The target is a phage protein. Its binding site is a helical surface that mixes charged side chains with aromatic and aliphatic ones.

Target sequence: MSFNLANKTLAERAEIEDEKSRLFDLWQSNLGKAKGEAARLFGERAKRKGRWAEWVRSELDGMSPPEYANMVRSEVNRLMAANK

The starting design is a 93-residue minibinder that faces the site mainly with its second and fourth helices.

Starting sequence: SNKYEKLSPEELEEYAEVLIFNLMDYIEKLLKDKDVSKKTKKELRILLKKLKKIKKFIEDNADTMSKSEFIRIIDEIEEIFEILEELLREDNQ

Structure prediction before any mutation:
């Protein structure tokens, strides 16, 4: 199997670039909100103790779209790393 | 691209990590999808391994990485995205 973007039609290349732009725009537009949400989730660690990880997964499963939920998860992980 | 040049090294790291999470999550869902061929799943596992290596590299080196190094990493992650989209297009043929 070989991969070669140079052989793709203009329409196929445009779709790939559109998706990259969509992801960047979603990230840039929502980063502040995602950081706030992650701080809220992380702030419940002491209160929820051993149930915290499952609760966070439940909260993330309720967020939409999945790319936003992944932004929040990434920010929670960053907070965990900074506090260990 | 020019949009990345406007970001700080910290912002570039944050974006790279989000891209990795999105791709790994997507690949992991595809690996559980019974409509995805065994041939494609083999290639998906290779891509997942590459993403894990990039993630480890960032974790180990972020404090010393330059802005241009982060941009190169983002370009590499985006190449993996492009390979993934081609694999899925071919799998649907």
């Amino acid at each position: 199997m070989s991969f070669n973007l140079a052989n793709k039609t203009l329409a196929e290349r445009a779709e790939i670039e559109d998706e990259k732009s969509r992801l960047f725009d979603l990230w840039q537009s929502n980063l502040g909100k995602a950081k706030g949400e992650a701080a809220r989730l992380f702030g419940e660690r002491a209160k929820r103790k051993g149930r915290w990880a499952e609760w966070v997964r439940s909260e993330l499963d309720g967020m939409s779209p999945p790319e936003y939920a992944n932004m929040v998860r990434s920010e929670v992980n960053r907070l965990m790393a900074a506090n260990k | 691209s020019n949009k990345y040049e406007k970001l700080s090294p910290e912002e570039l790291e944050e974006y790279a990590e989000v891209l990795i999470f999105n791709l790994m999550d997507y690949i992991e869902k595809l690996l559980k999808d019974k409509d995805v061929s065994k041939k494609t799943k083999k290639e998906l596992r290779i891509l997942l391994k590459k993403l894990k290596k990039i993630k480890k590299f960032i974790e180990d080196n972020a404090d010393t990485m330059s802005k241009s190094e982060f941009i190169r990493i983002i370009d590499e992650i985006e190449e993996i995205f492009e390979i993934l989209e081609e694999l899925l297009r071919e799998d649907n043929q």

All structures and effects here come from computational modelling, not measurement. Each step makes substitutions in the binder and is compared with the parent sequence, the best design so far.

## Step 1: E11A and E82R

Do E11A and E82R compromise binding?

Prediction: Yes, severely, so the parent stays.

Position 11 only grazes target Trp27 either way. In helix 4, Glu82 packs against target Leu5 and Ile16 and forms a salt bridge with Lys20. Arg82 bridges to target Glu17 instead, but loses that packing and puts positive charge beside Lys20. The binder also shifts. The charge reversal is the likelier cause, though it is not tested alone.

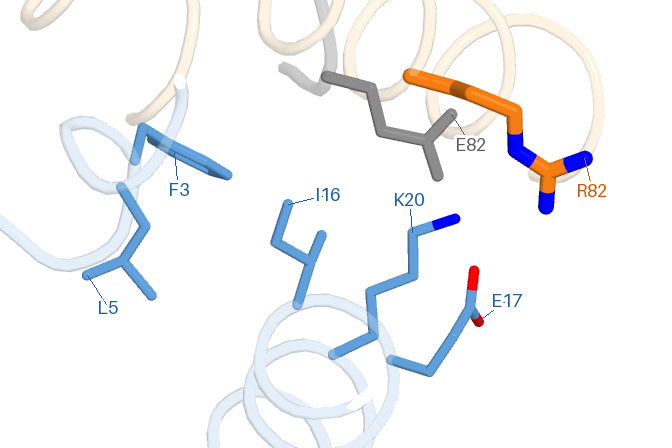
E82R near target Ile16, Glu17 and Lys20, with the old side chain gray, the new one orange and target residues blue. Throughout, dashed lines are the polar contacts of just the one model drawn; the description keeps to bonds found in a majority of the models.

## Step 2: R89M

How does R89M change binding?

Prediction: It leaves binding about as is, and is not kept.

Arg89 forms a salt bridge with target Glu12 but sits near the like-charged Lys8. Methionine removes both interactions while still touching Glu12, and binder Glu85 gains contact with target Ile16. Losses and gains may cancel.

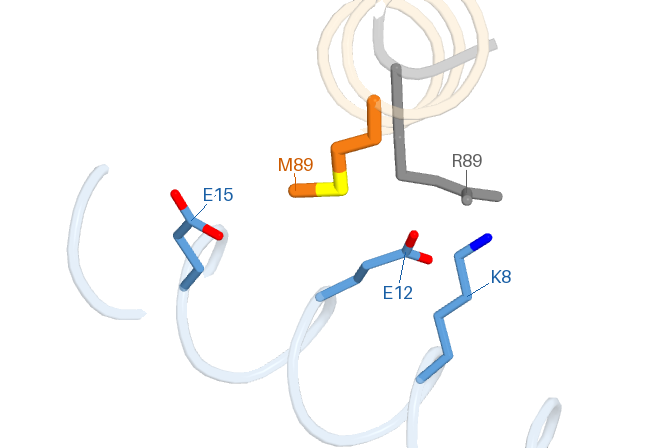
R89M beside target Lys8, Glu12 and Glu15.

## Step 3: K3E and F21N

Does the K3E/F21N variant outperform the parent sequence?

Prediction: No, it underperforms badly and is dropped.

Position 3 touches target Phe24 with either side chain. In helix 2, Phe21 lies against target Arg73 and Ser74, whereas Asn21 only hydrogen-bonds to Ser74. Binder Asp25 gains a hydrogen bond to target Asn70. These bonds may be poor compensation for a broad ring, although K3E could also contribute.

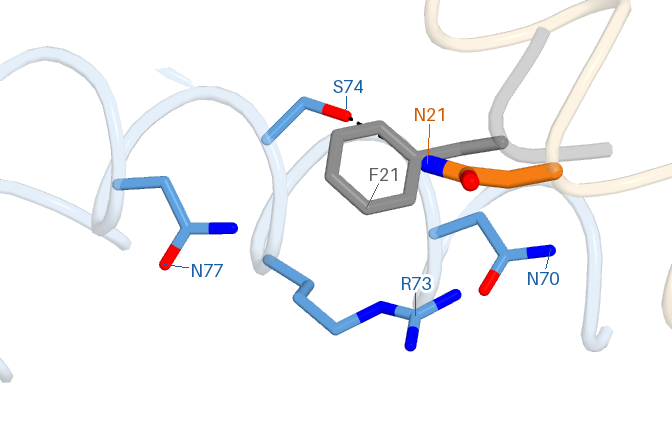
F21N with target Asn70, Arg73, Ser74 and Asn77.

## Step 4: K3P and D25L

Is binding compromised by K3P and D25L?

Prediction: Yes, heavily, and neither is kept.

Pro3 retains the contact with target Phe24, and Leu25, like the aspartate, hardly reaches target Asn70. Elsewhere, binder Phe21 loses its packing against target Arg73, and binder Asn22 against target Glu67. Proline may disturb helix 1, or leucine may unsettle helix 2; this step cannot separate the two.

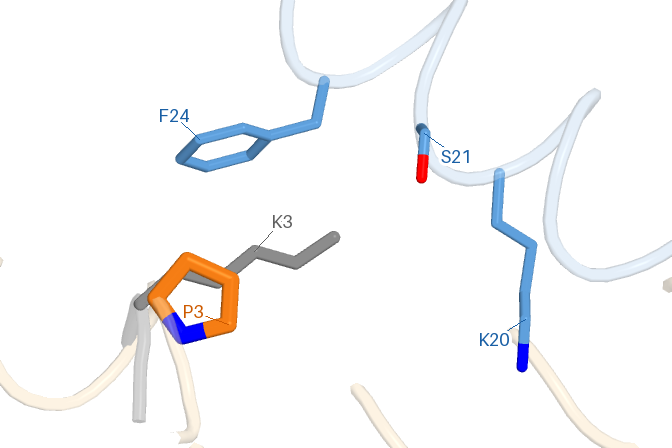
K3P near target Lys20, Ser21 and Phe24.

## Step 5: E13D and Y15Q

What do E13D and Y15Q do to binding?

Prediction: They erode it sharply, so the parent stays.

Asp13 turns a marginal contact with target Arg78 into a salt bridge. Tyr15, in helix 2, rests on target Phe24 and Trp27 and hydrogen-bonds to the Phe24 backbone, but Gln15 keeps only Trp27. Binder Phe81 also loses target Ile16. The missing aromatic packing plausibly outweighs the new bridge.

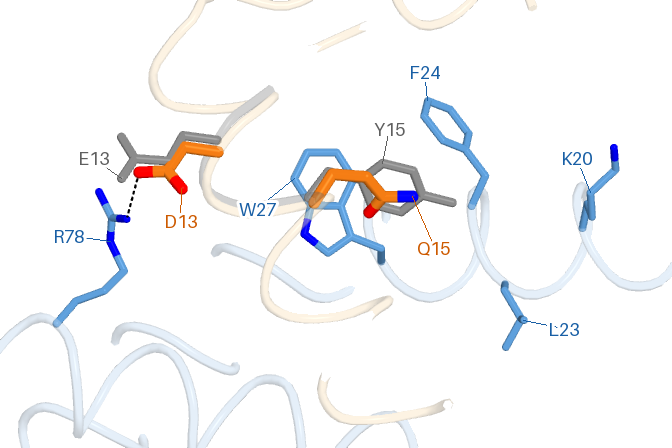
Y15Q and E13D with target Phe24, Trp27 and Arg78.

## Step 6: E85M and E86G

Is it correct that the E85M/E86G variant outperforms its parent?

Prediction: Correct, and it becomes the parent sequence.

Glu85 has no steady partner, whereas Met85 packs against target Ile16, a natural match for a nonpolar chain. Gly86 gives up a salt bridge with target Lys8 but makes a backbone hydrogen bond to Glu12. Binder Arg89 adds a bridge to target Glu15. The credit belongs to the pair, since neither is tried alone.

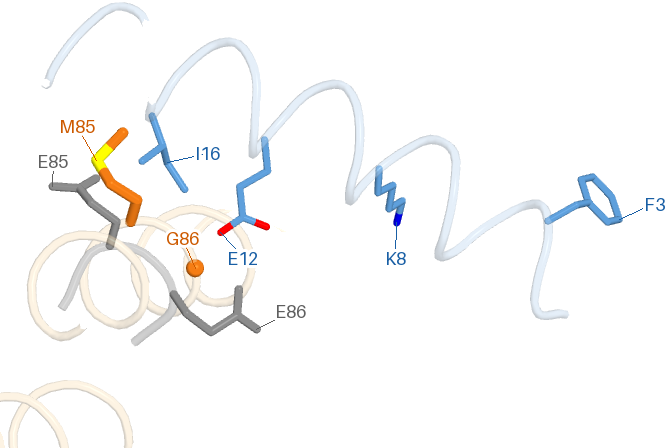
E85M and E86G near target Lys8, Glu12 and Ile16.

## Step 7: Y15F

Does Y15F compromise binding?

Prediction: No, binding is essentially intact, though the substitution is not adopted.

Phenylalanine lacks tyrosine's hydroxyl, so the hydrogen bond to the target's Phe24 backbone disappears. The ring still meets Phe24 and Trp27, suggesting that packing is what matters here.

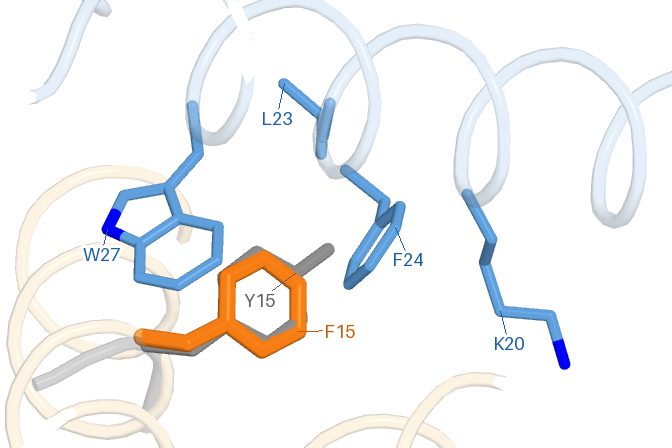
Y15F beside target Leu23, Phe24 and Trp27.

## Step 8: E14M

How does E14M affect binding?

Prediction: It boosts binding, and joins E85M and E86G in the parent sequence.

Glu14, in helix 2, forms salt bridges with target Lys35 and Arg78 but lies near the like-charged Glu75. Met14 instead packs against target Leu31 and Met71. Binder Glu10 takes over from binder Glu17 in pairing with Arg78. Binder Glu17 and Asp25 gain contacts with target Ser74 and Asn70 respectively, while binder Val18 leaves target Trp27. Covering a hydrophobic patch and removing repulsion appear to be worth more than the original bridges.

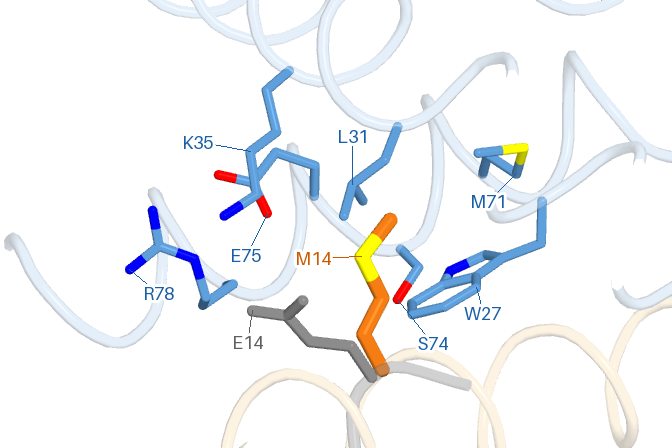
E14M among target Leu31, Lys35, Met71, Glu75 and Arg78.

## Step 9: Y15F with Met14 present

Does Y15F outperform this new parent?

Prediction: No, performance is on par, and Tyr15 stays.

The ring again holds target Phe24 and Trp27 without the hydrogen bond. Binder Tyr26 also loses its hydrogen bond to target Glu67, at little apparent cost.

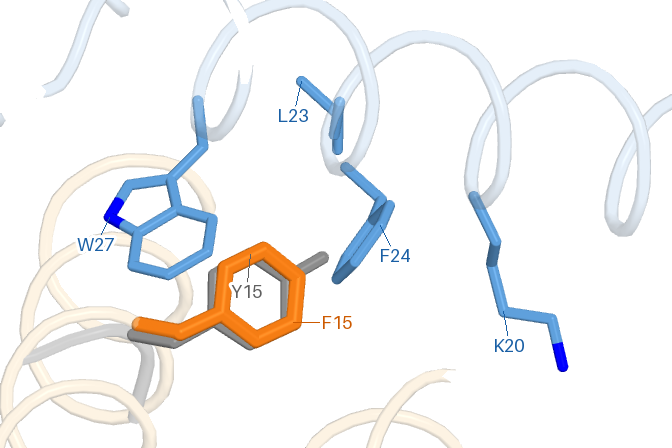
Y15F with target Lys20, Phe24 and Trp27.

## Step 10: V18L

Does V18L compromise binding?

Prediction: Yes, greatly, so Val18 stays.

Val18 touches target Met71, and the longer leucine also reaches Trp27 and Asn70. However, its neighbours on helix 2 lose packing: Met14 against target Met71, Glu17 against Ser74 and Phe21 against Arg73. The extra bulk probably keeps the helix from seating closely.

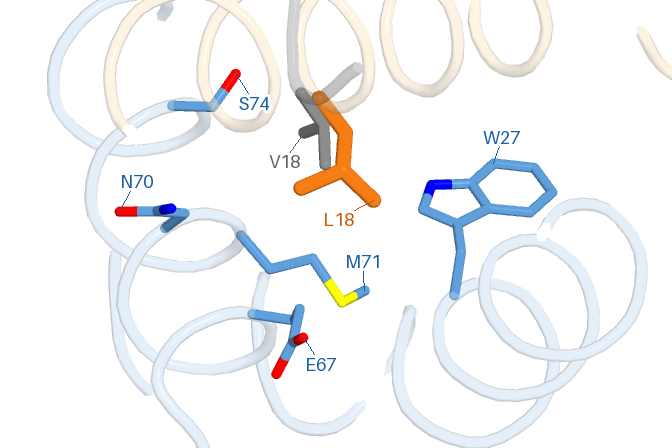
V18L among target Trp27, Asn70 and Met71.

## Step 11: E90D

What does E90D do to binding?

Prediction: It leaves binding much the same, and is not kept.

Neither acid makes a lasting target contact from this end of helix 4, so shortening the chain probably matters little.

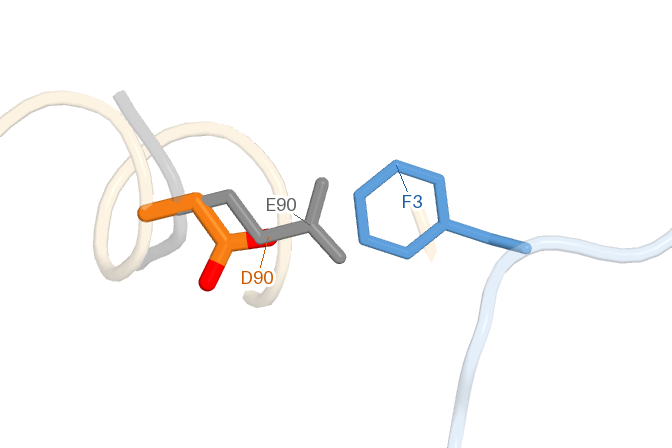
E90D with target Phe3.

## Step 12: N22H

Is it correct that N22H outperforms the parent sequence?

Prediction: Incorrect; it falls far behind and is dropped.

Asn22 packs against target Glu67 and hydrogen-bonds to Asn70. Histidine trades that bond for bonds to target Glu19 and Glu67, and touches Leu23. Binder Val18, Leu19 and Phe21 gain contacts too, but Met14, Glu17 and Phe21 lose the same packing as with V18L. Again, a larger side chain seems to displace helix 2.

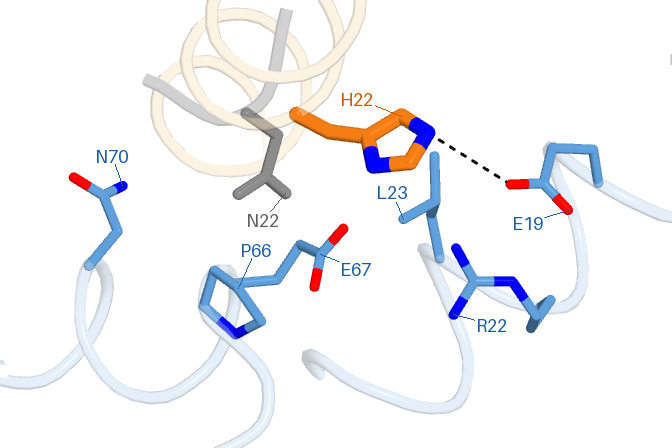
N22H near target Glu19, Leu23, Glu67 and Asn70.

## Step 13: Y15F and I83E

Is binding compromised by Y15F with I83E?

Prediction: No, it holds about level, and the parent stays.

Phe15 preserves the packing against target Phe24 and Trp27. Binder Ile83 touched target Phe3 in the starting design, but now has no steady partner, and neither does Glu83.

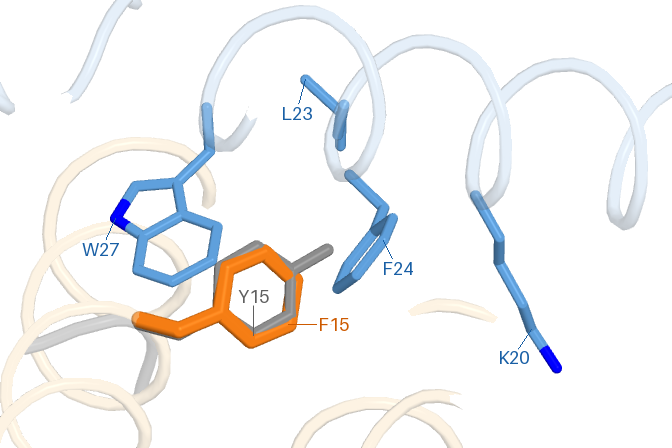
Y15F near target Phe24 and Trp27.

## Step 14: Y15F and E79N

How do Y15F and E79N change binding?

Prediction: Hardly at all, and neither is adopted.

Phe15 behaves as before. Position 79, in helix 4, has no consistent target contact as glutamate or asparagine, so its charge seems dispensable.

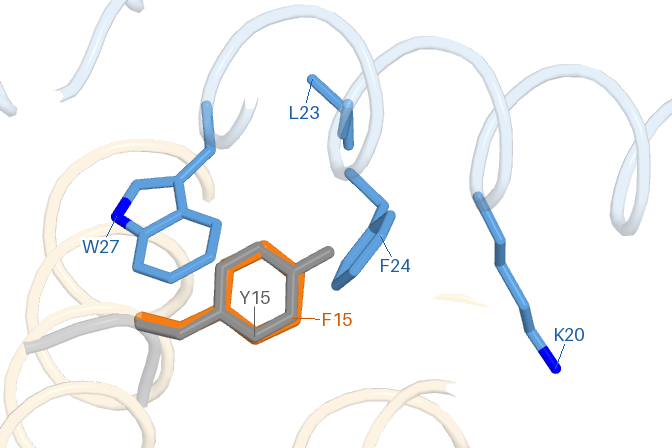
Y15F alongside target Leu23, Phe24 and Trp27.

## Step 15: I83E

Does I83E alone outperform the parent sequence?

Prediction: No, the two are on par, so Ile83 stays.

Neither side chain engages the target steadily. The hydrogen bond from binder Tyr26 to target Glu67 disappears again, reinforcing the impression that it contributes little.

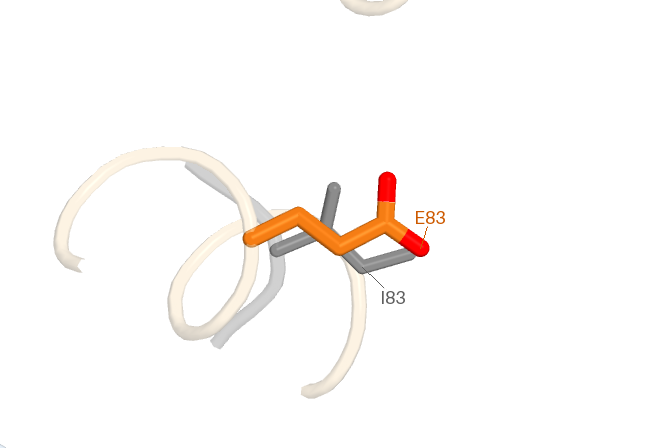
I83E, with no target residue near enough to draw.

## Step 16: E17D and R89K

Do E17D and R89K compromise binding?

Prediction: Yes, severely, and both are dropped.

Asp17 keeps the hydrogen bond to target Ser74 but loses the packing against it. Lys89 still pairs with target Glu12 but not Glu15, and binder Tyr26 loses its bond to target Glu67. Both substitutions preserve charge while shortening reach. R89M was tolerated, which points toward E17D, but that was in an earlier parent without the Glu15 bridge, so the cause remains uncertain.

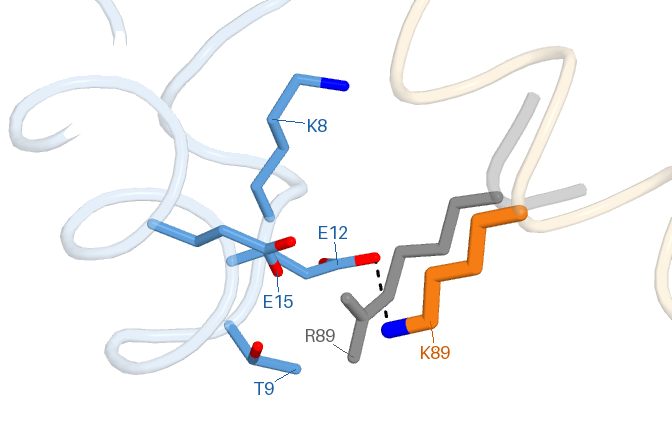
R89K beside target Lys8, Glu12 and Glu15.

## What the target wants

The best design carries E14M, E85M and E86G, and is predicted to bind far better than the start, with a confidently modelled interface.

Final sequence: SNKYEKLSPEELEMYAEVLIFNLMDYIEKLLKDKDVSKKTKKELRILLKKLKKIKKFIEDNADTMSKSEFIRIIDEIEEIFEILMGLLREDNQ

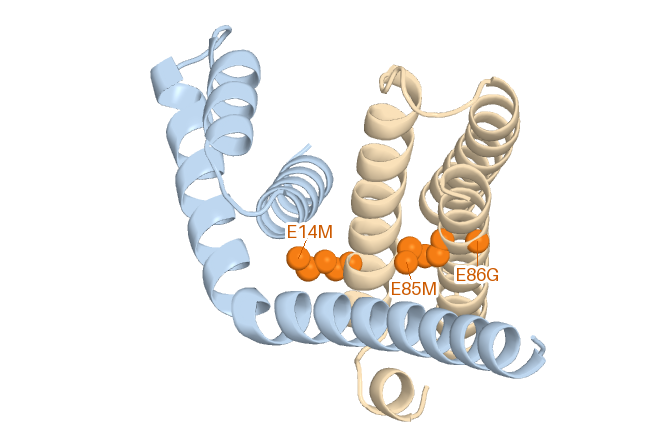
The final complex, with the target pale blue, the binder pale orange and side chains that differ from the start as orange spheres.

On binder helix 2, the predictions favor methionine at 14 against target Leu31 and Met71, and tyrosine or phenylalanine at 15 against target Phe24 and Trp27. They favor the compact Val18 and Asn22 over larger replacements. Paired substitutions suggest, less firmly, keeping Glu17 and Phe21 against target Ser74 and Arg73.

On helix 4, they favor Met85 together with Gly86, the methionine joining Phe81 against target Ile16. Glu82 facing target Lys20 and Arg89 spanning target Glu12 and Glu15 look worth retaining, while binder positions 79, 83 and 90 tolerate the changes tried.

The predictions argue against extra bulk at 18 or 22 and, more tentatively, against positive charge at 82 or trading the rings at 15 and 21 for polar side chains. Overall, they favor nonpolar contacts that leave neighbouring residues well seated.